# Mutating a minibinder against a bacterial YdhG-like domain-containing protein

Target, YdhG-like domain-containing protein: MKAKTSNPAVLADSAGVDAYMQKLEHPLKGVLEALRKVILSVDSEIGEHIKWNAPSFLYTGEMRPFDPKEYKRYVIVSNVYQKDCIRLVFPSGAKINDTSGLLSGDYADGRRLAFFHNMEEVEAQEGALRNAVKSWLVLLDK

Starting binder: SVFTKEEQEEIKEYFEELAEEEFPEASKEEREEVAEEATEEFVDYLDLLFGPDEPEEIKKYMKVILKNAREELRELKNR

Predicted starting complex, target first:
């Protein structure tokens, strides 16, 4: 049994995500690239790594121990498996006070979704996305 | 979960086969343990991404989602 299994020192793997993006053949690859830039630009402690063959975004700083199944570190996991939409899943999206309409869904488990179909939507929603990630980070119980 | 018990057992068998390949020096009990953890995490992750309202979408993309399954197993083993 590992002590503090939920709190390793560094979890980011930027090189791994870069390699994944280089190989990615997706019609909305440019949309995903743009979303990466916006999300990572919010704070230096927001990092990225590949989880189940898709980019994910997480808090890389120190945290108190937690059950890994709670997805506490993850601000966003991406659903990039459909060709016509990049879907961002906020595992704790219900905690974010989003007044912009970016986050949708009324899921009982607390997750929320944001949908991106083209670059125009990324540009239109960039501020809302930055605010959602920033709000999540402020609310994170470190 | 969008996966039946039978489907979860098939997923577990898949991870057990991968664990035999990735961890040949580990005991059978250790391999079964990591495979069980991987199954739980995979099912929970897919329920997060798709939830109960998209069961057909999950199955459509399983092969793509599992492309890095060996890396995911190694990460679980090292926790």
């Amino acid at each position: 049994m590992k002590a503090k299994t939920s709190n390793p020192a560094v979890l980011a793997d930027s090189a791994g995500v870069d390699a994944y993006m280089q190989k990615l053949e997706h019609p909305l690859k440019g949309v995903l690239e743009a979303l990466r830039k916006v999300i990572l630009s919010v704070d230096s402690e927001i990092g990225e790594h590949i989880k189940w063959n898709a980019p994910s975004f997480l808090y890389t700083g120190e945290m108190r121990p937690f059950d890994p199944k709670e997805y506490k570190r993850y601000v966003i996991v991406s659903n990039v498996y459909q060709k016509d939409c990049i879907r961002l899943v906020f595992p704790s999206g219900a905690k974010i006070n989003d007044t912009s309409g970016l986050l949708s869904g009324d899921y009982a488990d607390g997750r929320r979704l944001a949908f991106f179909h083209n670059m125009e939507e990324v540009e239109a929603q960039e501020g809302a996305l930055r605010n959602a990630v920033k709000s999540w980070l402020v609310l994170l119980d470190k | 979960s969008v996966f039946t018990k039978e489907e979860q057992e098939e997923i577990k068998e898949y991870f057990e086969e991968l664990a035999e390949e990735e961890f040949p020096e580990a005991s059978k009990e250790e391999r079964e343990e990591v495979a069980e953890e991987a199954t739980e995490e995979f099912v929970d992750y897919l329920d997060l991404l798709f939830g109960p309202d998209e069961p057909e979408e999950i199955k459509k993309y399983m092969k793509v989602i599992l492309k890095n399954a060996r890396e995911e197993l190694r990460e679980l083993k090292n926790r």

All structures and binding outcomes here are computed, not measured.

## 1. K67E

K67E ranks worse than the starting design, which remains the parent. In the binder's third helix, both lysine and glutamate only graze target Asn53. Binder Leu48 loses its contacts with target Arg111, but nothing local explains the decline.

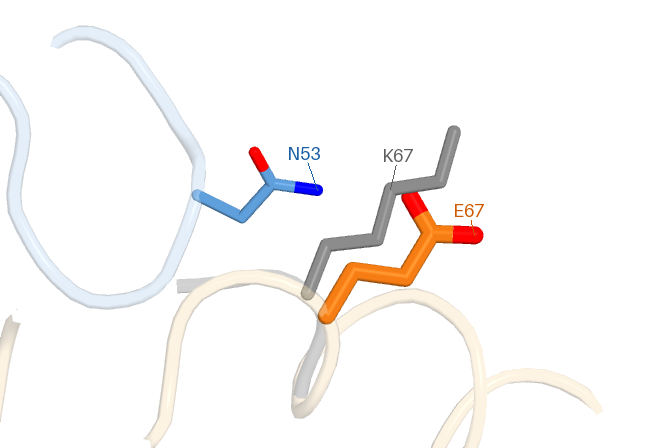
K67E beside target Asn53, with the old side chain gray, the new one orange and target residues blue. In every panel, a dashed line is a polar contact in that particular model; some don't hold up in repeat predictions, and the text doesn't count them.

## 2. L48Q

L48Q is predicted to bind far more weakly. Leu48, in the binder's second helix, rests against target Tyr71, Val89, Pro91 and Arg111, whereas the glutamine candidate cannot be placed reliably. A polar amide probably suits this largely nonpolar patch poorly.

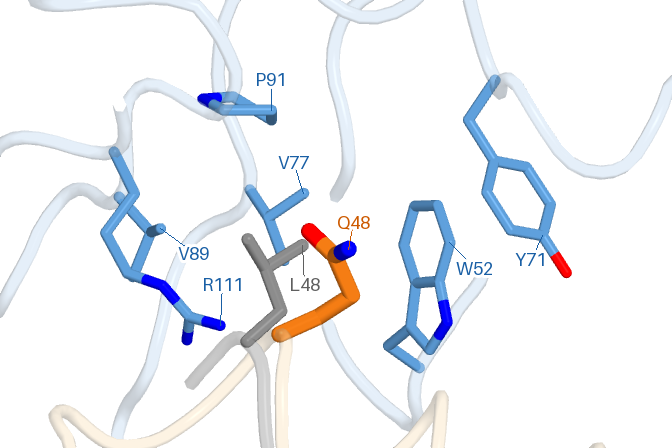
L48Q among target Tyr71, Val89, Pro91 and Arg111.

## 3. F15S+Y45F

F15S+Y45F underperforms badly in silico. In the binder's first helix, serine gives up the contact Phe15 makes with target Trp52. In the second, Phe45 keeps tyrosine's packing against target Lys51, Trp52, Tyr71 and Val77, but lacks the hydroxyl that bonds to the Lys51 backbone. Either loss could contribute.

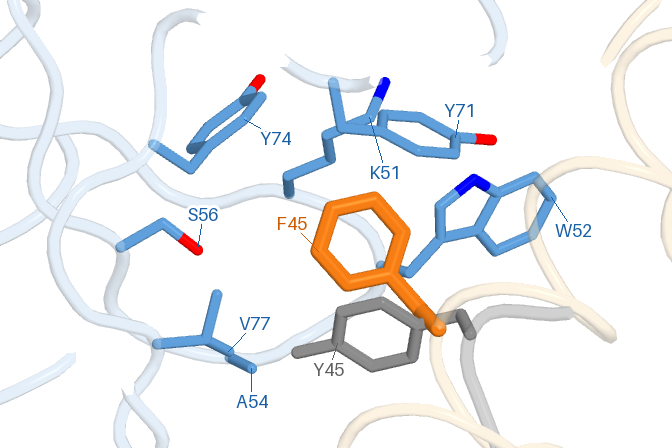
Y45F among target Lys51, Trp52, Tyr71 and Val77.

## 4. L66F

L66F is predicted to diminish binding sharply. Leu66, in the binder's third helix, touches target Trp52, while phenylalanine finds no stable partner. Binder Ile65 meets Trp52 instead, suggesting that the larger ring disturbs the local fit.

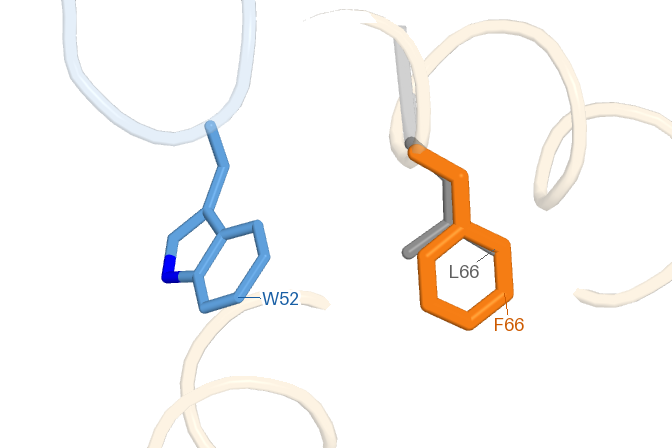
L66F near target Trp52.

## 5. F50W

With F50W, the candidate ranks far worse. Either ring at this binder loop position lies against target Asn79 and Tyr81. Despite gains elsewhere, binder Leu48 and Leu49 both lose target Val89, so the bulkier indole may unseat its neighbors.

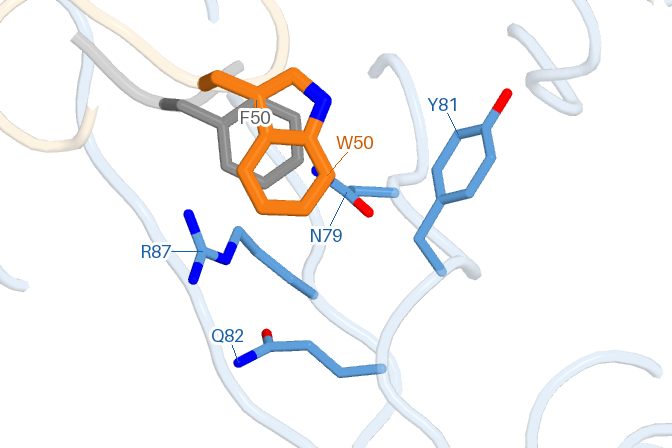
F50W beside target Asn79 and Tyr81.

## 6. L49T

Predicted binding is much weaker with L49T. Leu49, late in the binder's second helix, spans target Val77, Asn79, Tyr81 and Val89. The candidate yields no trustworthy bound arrangement, plausibly because threonine is too short and polar to cover that surface.

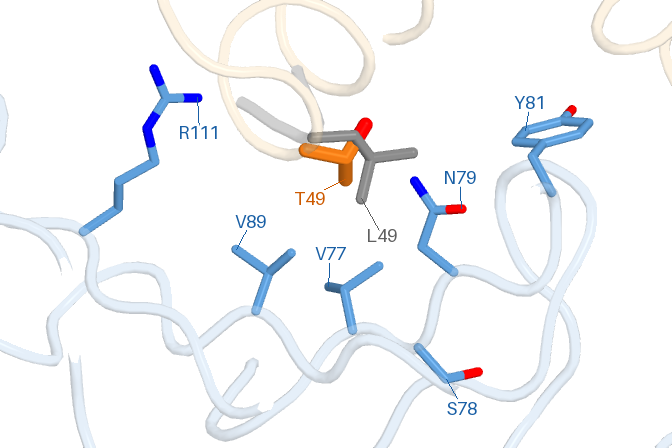
L49T among target Val77, Asn79, Tyr81 and Val89.

## 7. G51T

G51T is predicted to bind more tightly and becomes the parent. Gly51, in the binder loop, only brushes target Arg111. Threonine reaches target Tyr107, and the backbone of binder Phe50 gains a hydrogen bond to Arg111. A small side chain seems to recruit unused surface, outweighing the lost contact between binder Leu49 and target Val89.

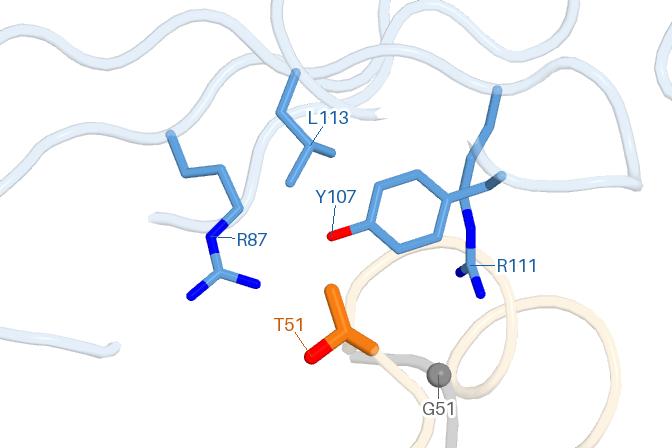
G51T near target Tyr107 and Arg111.

## 8. Y45F+E72D

Y45F+E72D ranks worse than the new parent. Binder Phe45 retains the ring contacts and adds target Ala54. In the binder's third helix, Asp72 still bonds to the backbone of target Trp52 but loses glutamate's salt bridge to target Lys51. Its shorter reach is a plausible cause, though the mutations are not separated.

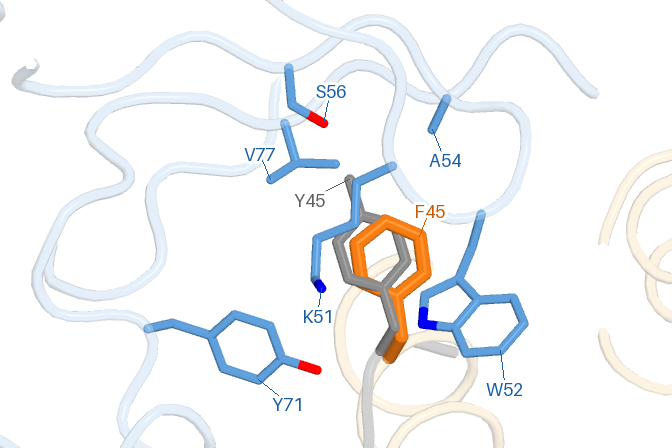
Y45F among target Lys51, Trp52, Ala54 and Tyr71.

## 9. N68I

A large drop in predicted binding follows N68I. Asn68, in the binder's third helix, touches target Trp52 and Asn53 and hydrogen-bonds to the latter's backbone. Isoleucine merely leans on Asn53, and binder Val64 loses its backbone bond to that residue too. The amide appears to help position this helix.

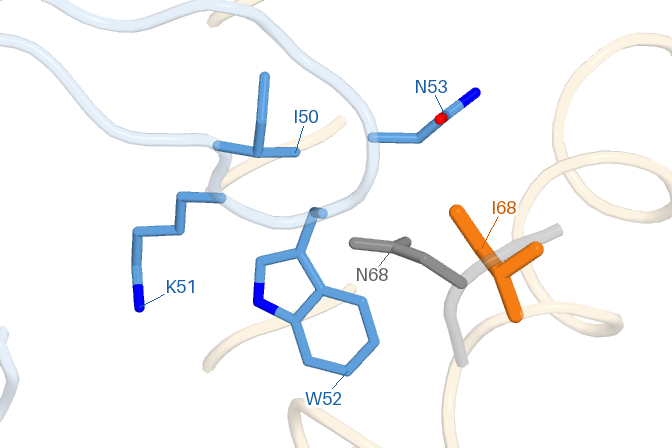
N68I beside target Trp52 and Asn53.

## 10. Y45E+F50L

Y45E+F50L ranks far worse. In the parent, binder Tyr45 covers target Lys51, Trp52, Tyr71 and Val77, while binder Phe50 meets target Asn79 and Tyr81. Without both rings, the binder's placement is uncertain. Burying a charge at position 45 may be costly, but the smaller Leu50 could also contribute.

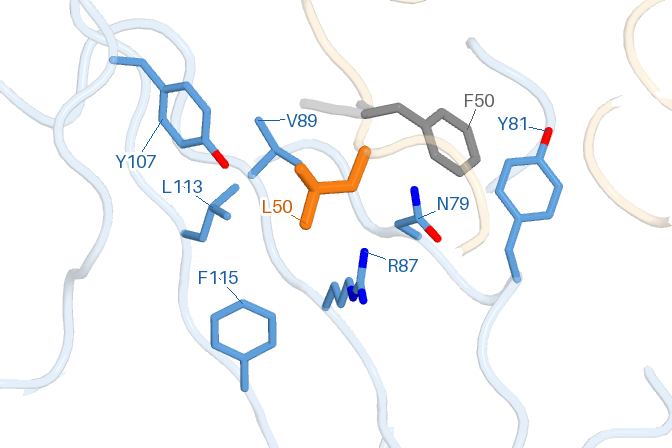
F50L near target Asn79, Tyr81 and Arg87.

## 11. L48I+N68E

In silico, L48I+N68E greatly underperforms the parent. Binder Ile48 no longer nestles against target Val89 and Pro91, and binder Glu68 trades the bond to target Asn53's backbone for hydrogen bonds to Asn53 and Tyr81. The binder shifts, taking its Phe15 and Phe42 off target Trp52. Altered branching, added charge or both may drive the move.

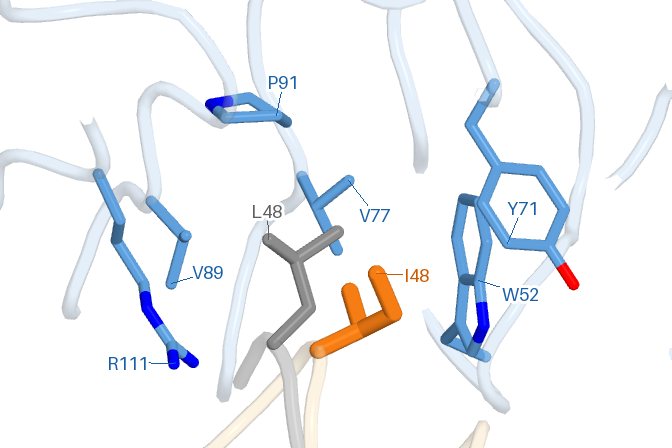
L48I among target Trp52, Val77, Val89 and Pro91.

## 12. F42L+Y45W

F42L+Y45W is predicted to boost binding, and both mutations join G51T in the parent. In the binder's second helix, Leu42 preserves the contact with target Trp52, while Trp45 keeps tyrosine's packing partners and adds target Tyr74. Binder Glu41 gains a hydrogen bond to Trp52. The smaller leucine may make room for the indole a turn away, but neither mutation can be credited alone.

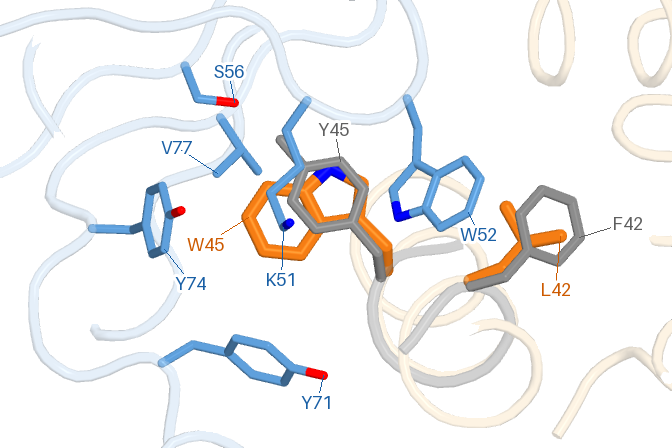
F42L+Y45W among target Lys51, Trp52, Tyr71 and Tyr74.

## 13. W45F+E72D

W45F+E72D is predicted to bind more weakly than the updated parent. Binder Phe45 picks up target Ala54 but misses Tyr74, and binder Asp72 again lacks the salt bridge to target Lys51. Both side chains shrink, and lost reach at either could explain the result.

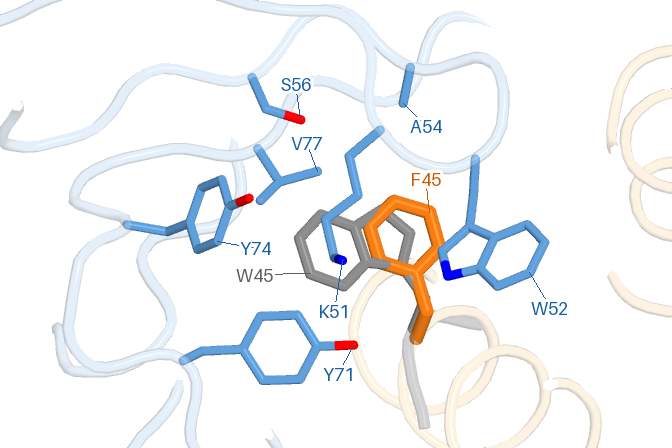
W45F among target Trp52, Ala54, Tyr71 and Tyr74.

## 14. A69S

The A69S candidate ranks worse. Alanine and serine alike, in the binder's third helix, scarcely reach target Trp52. Contacts elsewhere come and go without offering a clear explanation.

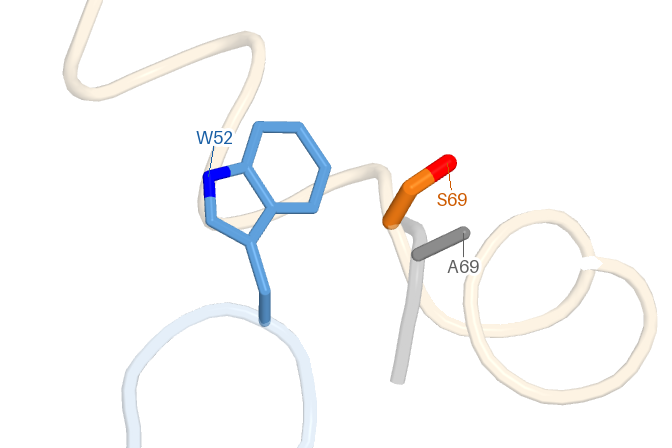
A69S near target Trp52.

## 15. W45F+V64N

W45F+V64N is predicted to diminish binding greatly. Binder Phe45 again misses target Tyr74. In the binder's third helix, Asn64 loses the hydrogen bond Val64 makes to target Asn53. Because that bond uses the binder's backbone, any side-chain effect is probably indirect, perhaps through asparagine's low helix propensity.

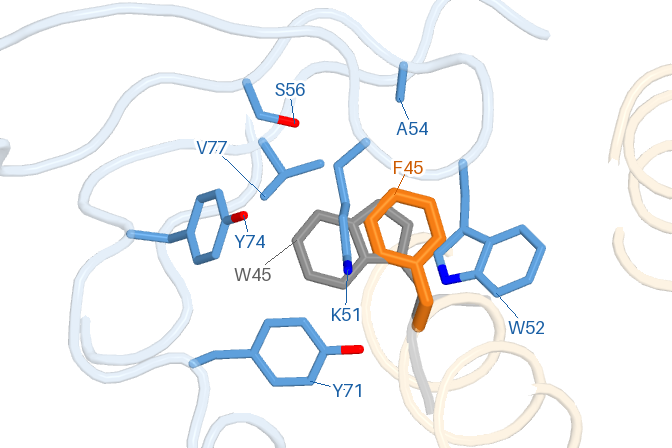
W45F beside target Lys51, Trp52, Tyr74 and Val77.

## 16. L42Y+E54D

L42Y+E54D ranks far worse, leaving the parent unchanged. In the parent, binder Leu42 touches target Trp52, and Glu54 in the binder loop pairs with target Arg87. No dependable complex emerges for the candidate. Tyrosine might crowd binder Trp45, or aspartate might fall short of Arg87.

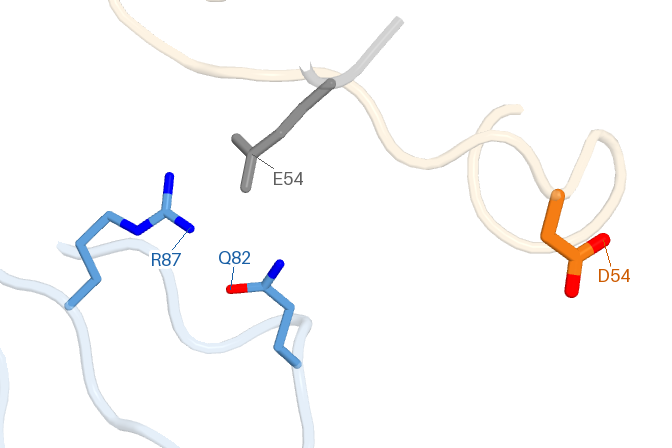
E54D near target Gln82 and Arg87, with the candidate overlaid on the parent's pose.

## The best design

The best design carries F42L+Y45W+G51T and ranks far better than the start, with a confidently predicted interface.

Final binder: SVFTKEEQEEIKEYFEELAEEEFPEASKEEREEVAEEATEELVDWLDLLFTPDEPEEIKKYMKVILKNAREELRELKNR

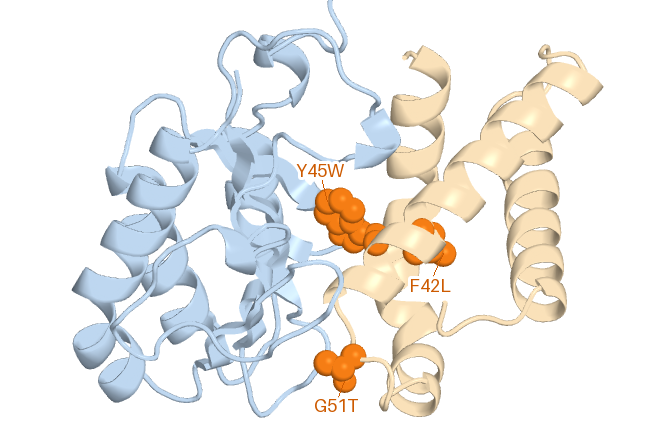
The final complex, with the target pale blue, the binder pale orange and the F42L+Y45W+G51T side chains as orange spheres.

## What the target wants

The predictions favor nonpolar coverage of target Trp52 by binder Phe15, Leu42, Trp45 and Leu66. Binder position 45 suits a large aromatic, with tryptophan, paired with Leu42, extending to target Tyr74. Leucines at binder positions 48 and 49 cover the strand surface around target Val77. In the binder loop, phenylalanine at 50 meets target Tyr81, and threonine at 51 adds target Tyr107.

Around this core, the models favor well-placed polar groups: binder Asn68 and the Val64 backbone bond to target Asn53, binder Glu41 and Glu72 pair with target Lys51, and binder Glu54 pairs with target Arg87.

On the binder, the predictions argue against polar replacements at 48 or 49, larger rings at 50 or in place of Leu66, isoleucine at 68, glutamate at 67 and serine at 69. Phenylalanine or glutamate at 45 and shorter acids at 54 or 72 also look unfavorable, although that evidence comes only from paired mutations.